Reading an antibody interface with the toxin RelE, mutant by mutant

The target is the addiction module toxin RelE, from unclassified Gammaproteobacteria: MRIFKTKSFHRWAKCESVSDVMLKKAVNEITQGLIDADLGGGLLKKRVARQGEGKRSGFRILIAYRPTVRLIFLFGYAKNERDNIIQSELILLRDFSRHFLNDSDMEMQVRIKRGELIEVF

The starting binder is an antibody Fv: VH: QVQLVQSGPEVKKPGASVKVSCKASGYFFELFAISWVRQAPGQGLEWLGWIFLFPGSTNYAQKFQGRVTMTTDTSTSTASMELRSLRSDDTAVYYCARDVSVDDKDRSGKRPTWFDPWGQGTLVTVSS VL: DIQMTQSPVSLSASVGDRVTITCRASQSISNFLNWYQQKPGRAPKLLIYYTSTLHTGGPSRFSGRGSETEFSLTISSLQPEDFATYYCQQRYSDSTTFGQGTKLEIK

Predicted starting complex, target first:
């Protein structure tokens, strides 16, 4: 199964010190069915524990997932910054999830070449 | 809590440029297009263009082609609009607005869209 | 560009009146027509999208109808807070355009 980050998620993860090791741990949990919500269209929500304890309670990450095929980290946010995803965001997030999951492997390579996606090895 | 907060008023001379900024909060900034609309004193609304972060494209109204540039900075959730070669008839309040849609598609496969929210507006005055 | 023409340009009405504002498109825009309200010194605010769908939390006295090229906004019983300028907007093309506005004044 191939794993990717959007450019936007990569920037957020860098700013919040979310490492690829932490992301691979989250992937392992997701493949075992350990998710916070199934939001439709292959879109999932997952809690990720903070490294280095602080006042922030933890992160939420939004993921496009098709079992055995691919997983794409779309966006992340801290729980203390917002409670929920608003409906207008959810509409667009599902669209993005479907687009990324339905792309051919060749189309995915084009996105990587353009810098829209970053593969996680 | 979705908000668009714009930069303060500007006074410019003819021939100068102006850059108006629009800081977004309360939503995933990258998911939505930002449009720019202006309103001259006592006049109606005139659309200048939009910028869409995914895939990072712009669409400018034909009247403003060559004079307008729209950009974003995702690290600060800020959209900016620059208007060059200013004339006195560019005096207006400039608004940013978020482009929003519903899940349901029309029979044509197109979703209804509208502007919500709008920024508070930025007065740009162009005078000698 | 798709031209949007509003009628009337201005009107005066009393509290409690039924008011209708029209908007005509220069070509068919299906039902991709929105209405905004703007009070003096403030940004426009969405009232109605997709011809007839009232924005969440909007007053039920506002209604929209029409299709293709002919549209109207109706206020069933005018309230003091409804004195404003109203704009139609087409969202059919990628280059959105607004009507010139209808100023609604008390009297």
């Amino acid at each position: 199964m191939r794993i990717f980050k959007t450019k936007s998620f990569h920037r957020w993860a860098k700013c919040e010190s979310v490492s690829d090791v932490m992301l691979k741990k989250a992937v392992n949990e997701i493949t075992q069915g350990l998710i916070d919500a199934d939001l439709g269209g292959g879109l999932l929500k997952k809690r990720v524990a903070r490294q280095g304890e602080g006042k922030r309670s933890g992160f939420r990450i939004l993921i496009a997932y098709r079992p055995t095929v691919r997983l794409i980290f779309l966006f992340g946010y801290a729980k203390n910054e917002r409670d929920n995803i608003i409906q207008s965001e959810l509409i667009l997030l599902r669209d993005f999830s479907r687009h990324f999951l339905n792309d051919s492997d060749m189309e995915m390579q084009v996105r990587i070449k353009r810098g829209e996606l970053i593969e996680v090895f | 809590q979705v908000q668009l907060v714009q930069s303060g008023p500007e006074v410019k001379k003819p021939g100068a440029s102006v850059k108006v900024s629009c800081k977004a909060s309360g939503y995933f900034f990258e998911l939505f297009a930002i449009s720019w609309v202006r309103q001259a004193p006592g006049q109606g609304l005139e659309w200048l263009g939009w910028i869409f972060l995914f895939p990072g494209s712009t669409n400018y109204a034909q009247k403003f082609q060559g004079r307008v540039t729209m950009t974003t900075d995702t690290s600060t959730s800020t959209a900016s609009m620059e208007l060059r070669s200013l004339r006195s008839d560019d005096t207006a309040v400039y608004y940013c607005a978020r482009d929003v849609s519903v899940d349901d598609k029309d029979r044509s496969g197109k979703r209804p869209t509208w502007f919500d929210p709008w920024g508070q507006g930025t007065l740009v005055t162009v005078s000698s | 560009d798709i031209q949007m023409t509003q009628s009337p340009v201005s009107l005066s009405a009393s509290v409690g009146d039924r008011v209708t504002i029209t908007c005509r498109a220069s070509q068919s825009i299906s039902n991709f027509l929105n209405w905004y309200q703007q009070k003096p010194g403030r940004a426009p605010k969405l009232l109605i999208y997709y011809t007839s769908t009232l924005h969440t939390g909007g007053p039920s006295r506002f209604s929209g109808r029409g299709s293709e090229t002919e549209f109207s906004l109706t206020i069933s019983s005018l309230q003091p807070e409804d004195f404003a300028t109203y704009y139609c907007q087409q969202r059919y093309s990628d280059s959105t355009t607004f009507g010139q506005g209808t100023k609604l004044e008390i009297k």

HC and LC mark the antibody's heavy and light chains, each numbered sequentially, and residues without a chain label belong to the target. The site spans a helix carrying Glu89 through Phe100, strand residues around Phe75, and a second helix carrying Lys7 and Arg11. All structures and binding outcomes here are computed rather than measured. Each mutant is compared with the template, the best design so far.

HC F52R changes a CDR-H2 phenylalanine with no steady target contact. True or false: it would impair recognition of RelE?

Prediction: False; modelled recognition improves, and this becomes the template. HC Arg52 has no steady contact either, so the contacts leave the gain unexplained.

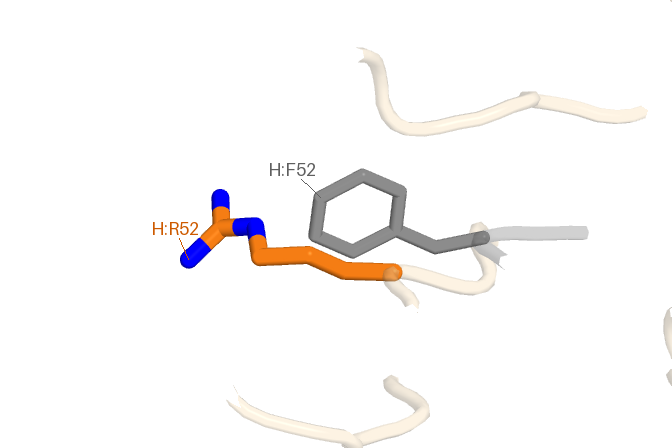
HC F52R, with no target residue near enough to draw; close-ups show old side chains in gray, new ones in orange and target residues in blue. Throughout, dashed lines are the polar contacts of just the one model drawn; the discussion ignores those that don't recur across predictions.

HC Gly56, in the same loop, also lacks a steady contact. Is HC G56D expected to enhance or reduce affinity?

Prediction: Neither, so the template stays. The aspartate sits near Glu116, a like charge, and finds no partner.

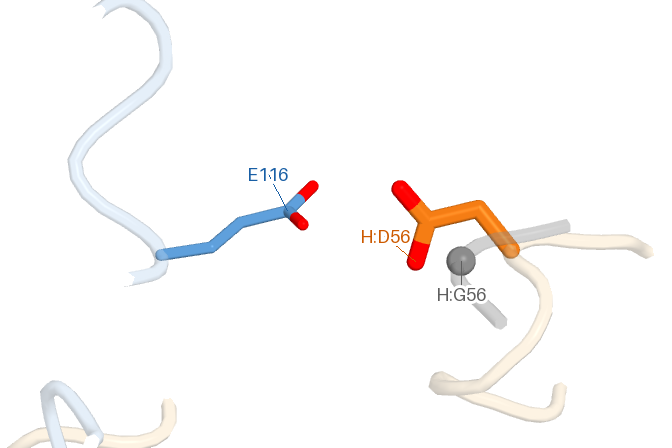
HC G56D with target Glu116.

Next door, HC Pro55 has no lasting hold on RelE. Is HC P55F predicted to strengthen or weaken binding?

Prediction: It strengthens binding and is carried forward. The new ring packs against Phe96, His99, Phe100 and the target's Arg111, while HC Glu30 gains a salt bridge to Arg11. Covering hydrophobic surface probably accounts for the benefit.

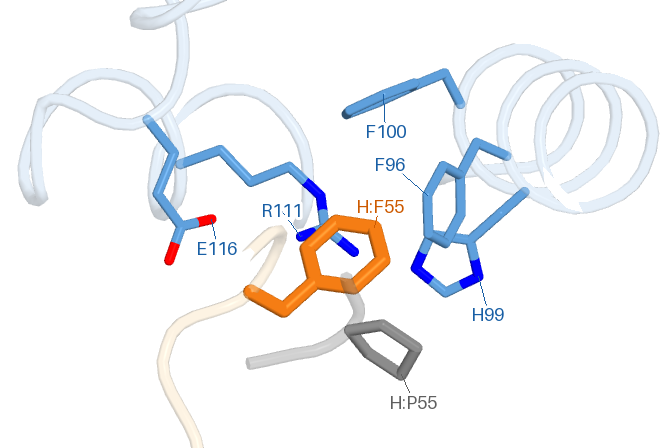
HC P55F with target Phe96, His99, Phe100, Arg111 and Glu116.

HC Tyr27, in CDR-H1, only grazes Arg82 and Glu89. Does HC Y27G make the antibody stick better?

Prediction: No, modelled binding gets worse. Glycine grazes the same residues, but HC Phe28 loses its backbone hydrogen bond to Glu89, and HC Phe32 loses contact with Ser88. The tyrosine may help hold the loop in shape.

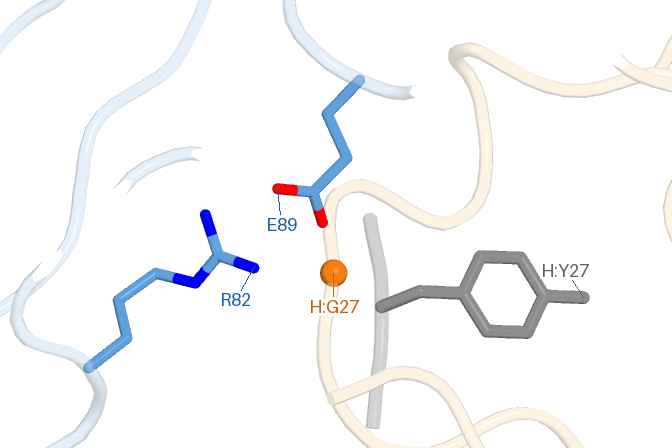
HC Y27G with target Arg82 and Glu89.

How would HC Y27K, replacing that same lightly touching tyrosine, change the interaction?

Prediction: It would weaken it. Lysine packs against Arg82, forms a salt bridge with Glu89 and hydrogen-bonds to the Asn84 backbone. Yet HC Phe28 trades Tyr77 for Ile85 and again loses its bond to Glu89. Both replacements disturb this neighbour, suggesting that loop shape matters more here than added contacts.

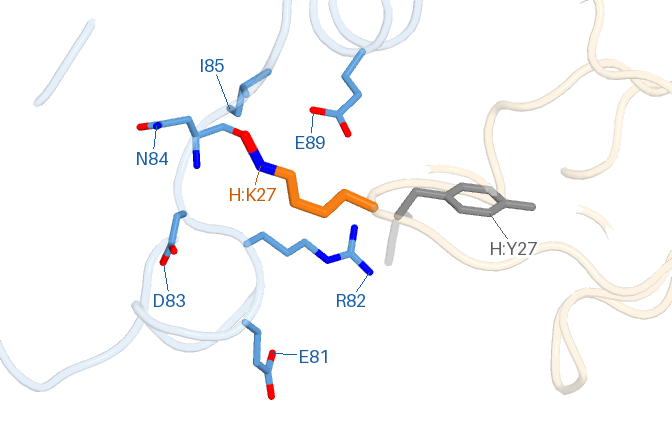
HC Y27K with target residues including Arg82, Asn84 and Glu89.

HC L31P+F55K changes a leucine nestled against Phe75, Glu89, Leu92, Leu93 and Phe96, along with the ring lying on Phe96, His99, Phe100 and Arg111. True or false: the pair would impair recognition?

Prediction: True, and severely. The model cannot place the antibody with any confidence. Proline may distort CDR-H1, and lysine brings charge to a hydrophobic patch, but their effects cannot be separated.

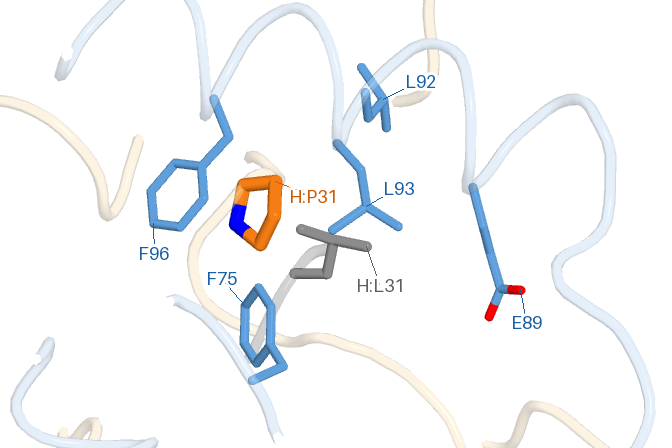
HC L31P with target Phe75, Glu89, Leu92, Leu93 and Phe96.

Is HC F55L, swapping that ring on the Phe96 patch for an aliphatic side chain, expected to enhance or reduce affinity?

Prediction: Neither, and phenylalanine stays. Leucine keeps only Phe96, and some contacts elsewhere lapse, including HC Leu31 against Phe75. Hydrophobic contact with Phe96 may be most of what this position needs.

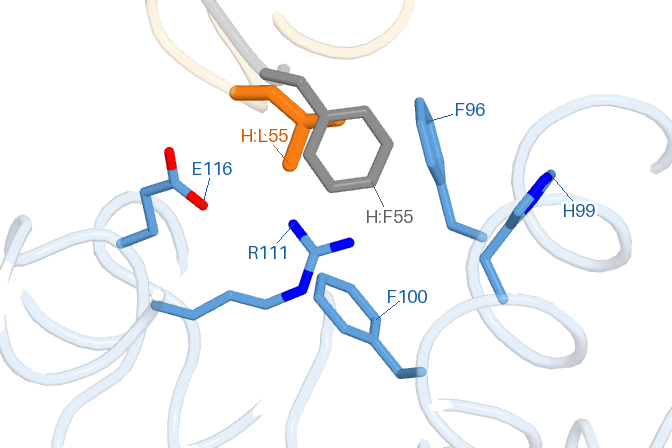
HC F55L with target Phe96, His99, Phe100, Arg111 and Glu116.

HC G56D+D103E changes the contact-free glycine and a CDR-H3 aspartate that touches Ile91 and pairs with Arg94. Is this mutant predicted to strengthen or weaken binding?

Prediction: It strengthens binding, and both mutations join the template. HC Glu103 keeps the aspartate's contacts, while HC Asp56 now forms salt bridges with Lys7 and Arg11. HC Phe54 picks up Ser8 and Leu74, as HC Glu30 lets go of Ser8 and Arg11. The new charge pairing is a plausible cause, but HC G56D alone was neutral on an earlier template, so neither mutation can claim the credit.

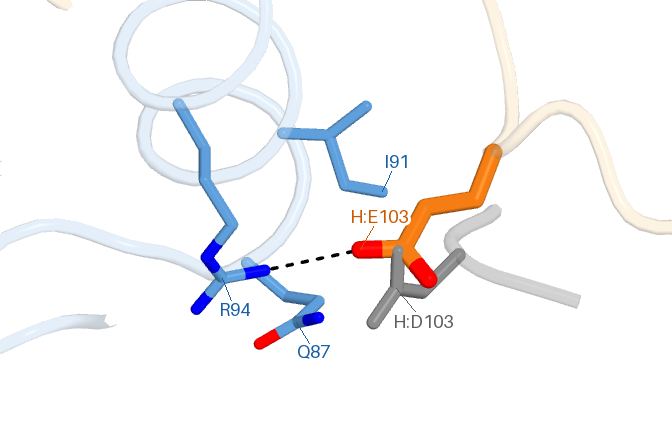
HC D103E with target Gln87, Ile91 and Arg94.

HC Leu53 hydrogen-bonds to Arg11 through its backbone, and HC Phe54 rests against Thr6, Ser8, Leu74 and Phe96. Does HC L53E+F54E make the antibody stick better?

Prediction: No, modelled binding is far worse. HC Glu53 pairs with Lys7 but loses the bond to Arg11. HC Glu54 hydrogen-bonds to Ser8 and still touches Phe96, but gives up Thr6 and Leu74. Charge probably fits poorly where the ring sat, though either mutation could be responsible.

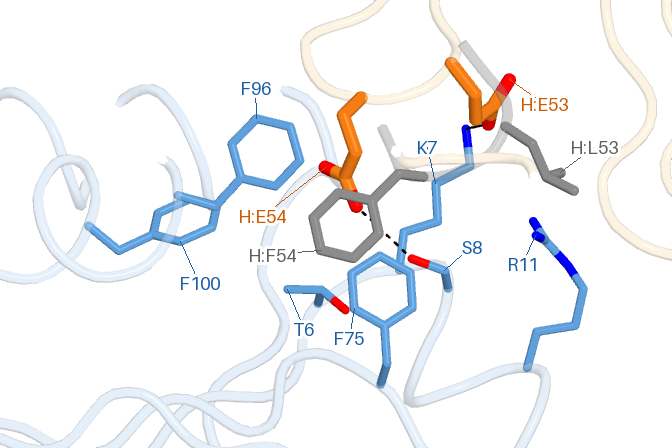
HC L53E+F54E with target residues including Lys7, Ser8, Arg11 and Phe96.

LC Asp94, in CDR-L3, makes no steady contact with RelE. How would LC D94S change the interaction?

Prediction: It likely wouldn't, and the template stands. Serine stays off the target too.

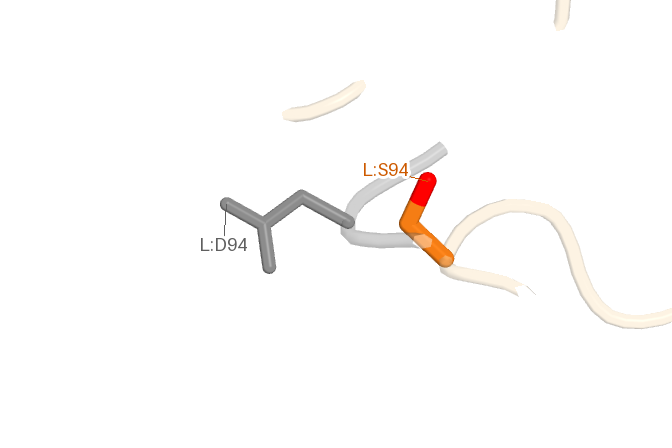
LC D94S, with no target residue near enough to draw.

HC V102S replaces a CDR-H3 valine that just brushes Ile91. True or false: it would impair recognition?

Prediction: False; modelled recognition improves, giving a new template. Serine also just brushes Ile91. HC Arg111 gains packing against that isoleucine, while HC Glu103 loses its salt bridge to Arg94. The loop may settle differently, but the contacts offer no clear explanation.

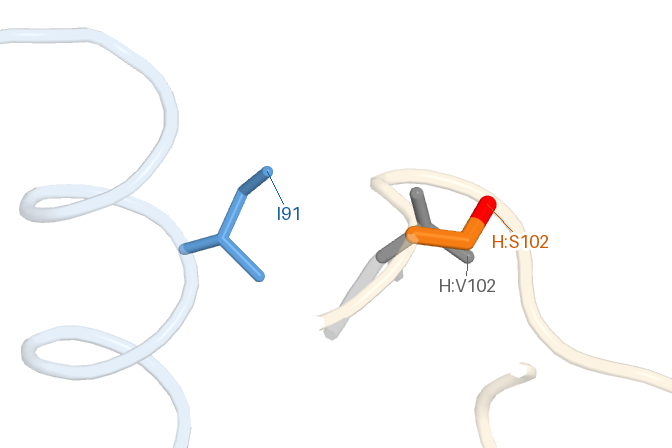
HC V102S with target Ile91.

HC Ser101 lightly touches Ile91 and Leu92. Is HC S101V expected to enhance or reduce affinity?

Prediction: Neither, so serine stays. Valine does pack against Leu92, but HC Phe32 already contacts that residue, so there may be little left to gain.

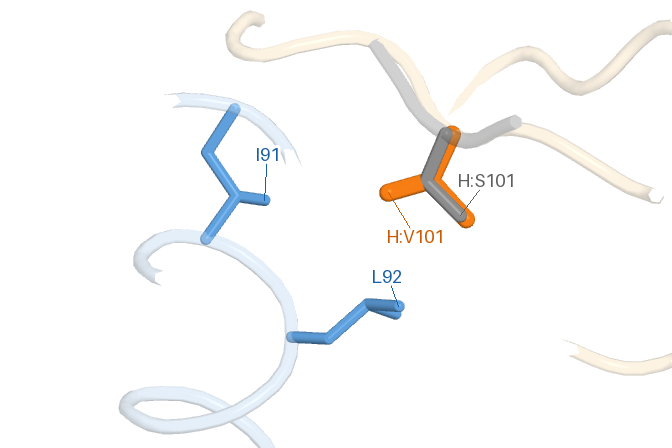
HC S101V with target Ile91 and Leu92.

HC T58I+S101V replaces that same serine and a CDR-H2 threonine with no steady contact. Is it predicted to strengthen or weaken binding?

Prediction: Neither; binding stays about level, and the pair is set aside. Valine again meets Leu92, and isoleucine finds no partner.

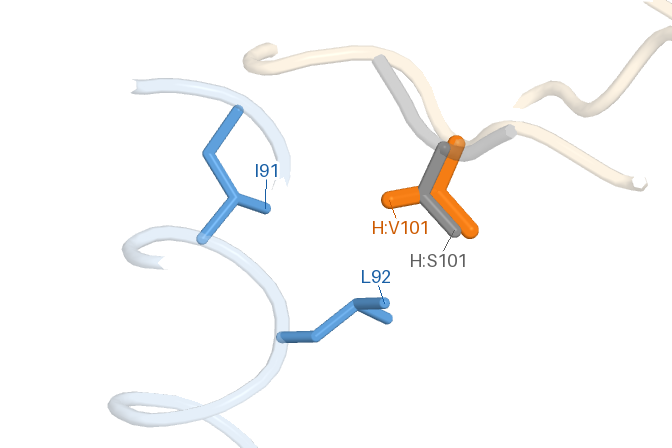
HC S101V with target Ile91 and Leu92, in the double mutant.

HC Asp56 holds salt bridges to Lys7 and Arg11. Does HC D56Y make the antibody stick better?

Prediction: No, modelled binding gets worse. Tyrosine has no steady target contact, and although HC Leu31 gains Phe96, the salt bridges are gone. This suggests the aspartate is useful once the loop presents it to those basic residues.

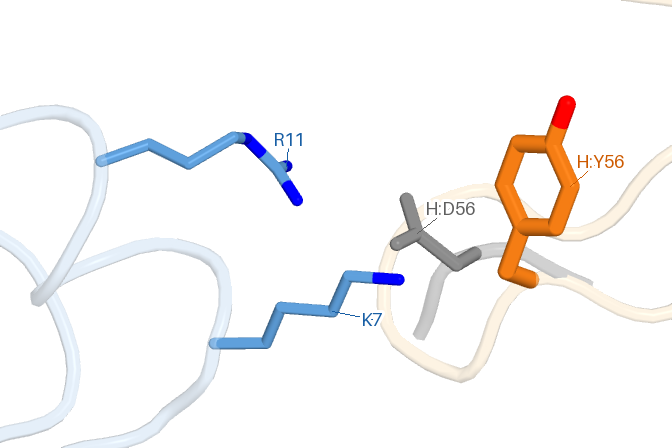
HC D56Y with target Lys7 and Arg11.

HC Arg111, in CDR-H3, packs against Ile91 and pairs with Asp95, close to the like-charged Arg98. How would HC R111K change the interaction?

Prediction: It likely wouldn't, and arginine stays. Lysine keeps the Asp95 salt bridge while losing both the Ile91 contact and the closeness to Arg98. Either positive side chain seems to serve.

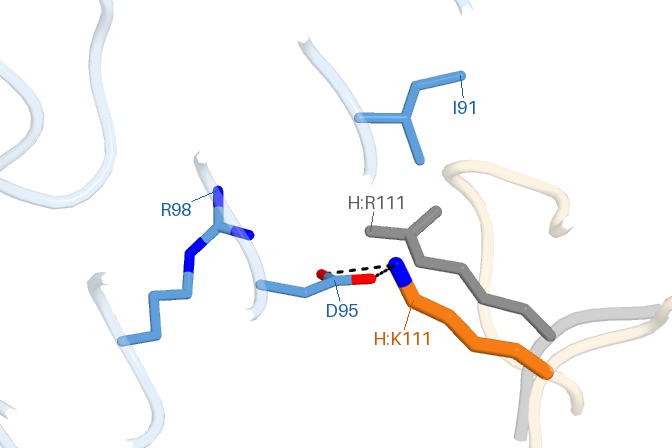
HC R111K with target Ile91, Asp95 and Arg98.

The best design carries HC F52R+P55F+G56D+V102S+D103E and is predicted to bind far better than the start, with a confidently modelled interface: VH: QVQLVQSGPEVKKPGASVKVSCKASGYFFELFAISWVRQAPGQGLEWLGWIRLFFDSTNYAQKFQGRVTMTTDTSTSTASMELRSLRSDDTAVYYCARDVSSEDKDRSGKRPTWFDPWGQGTLVTVSS VL: DIQMTQSPVSLSASVGDRVTITCRASQSISNFLNWYQQKPGRAPKLLIYYTSTLHTGGPSRFSGRGSETEFSLTISSLQPEDFATYYCQQRYSDSTTFGQGTKLEIK

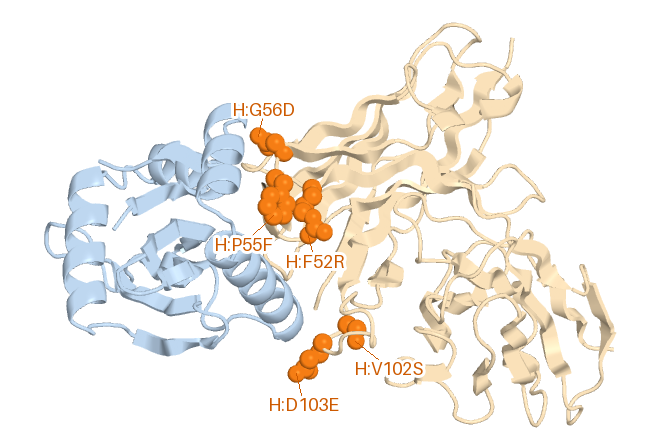
The final complex, with RelE in pale blue, the antibody in pale orange and side chains that differ from the start as orange spheres.

The predictions favor a hydrophobic heavy-chain core with matched charges at its edges. HC Phe28, Leu31 and Phe32 cover the surface around Phe75, Glu89, Leu92 and Leu93, apparently supported by HC Tyr27. HC Phe54 covers Leu74 and Phe96, and HC position 55 suits a hydrophobic side chain, phenylalanine or leucine, against Phe96. At the edges, the models favor aspartate at HC 56 facing Lys7 and Arg11, and arginine or lysine at HC 111 facing Asp95. HC Arg52 and Ser102 are favored for less obvious reasons, while HC Glu103 touches Ile91 but is never tested alone.

The predictions argue against glycine or lysine at HC 27, tyrosine at HC 56, and the paired mutations that put proline or charge into the hydrophobic core. Even a new salt bridge is no sign of better predicted binding when it comes with the loss of packing or backbone hydrogen bonds nearby.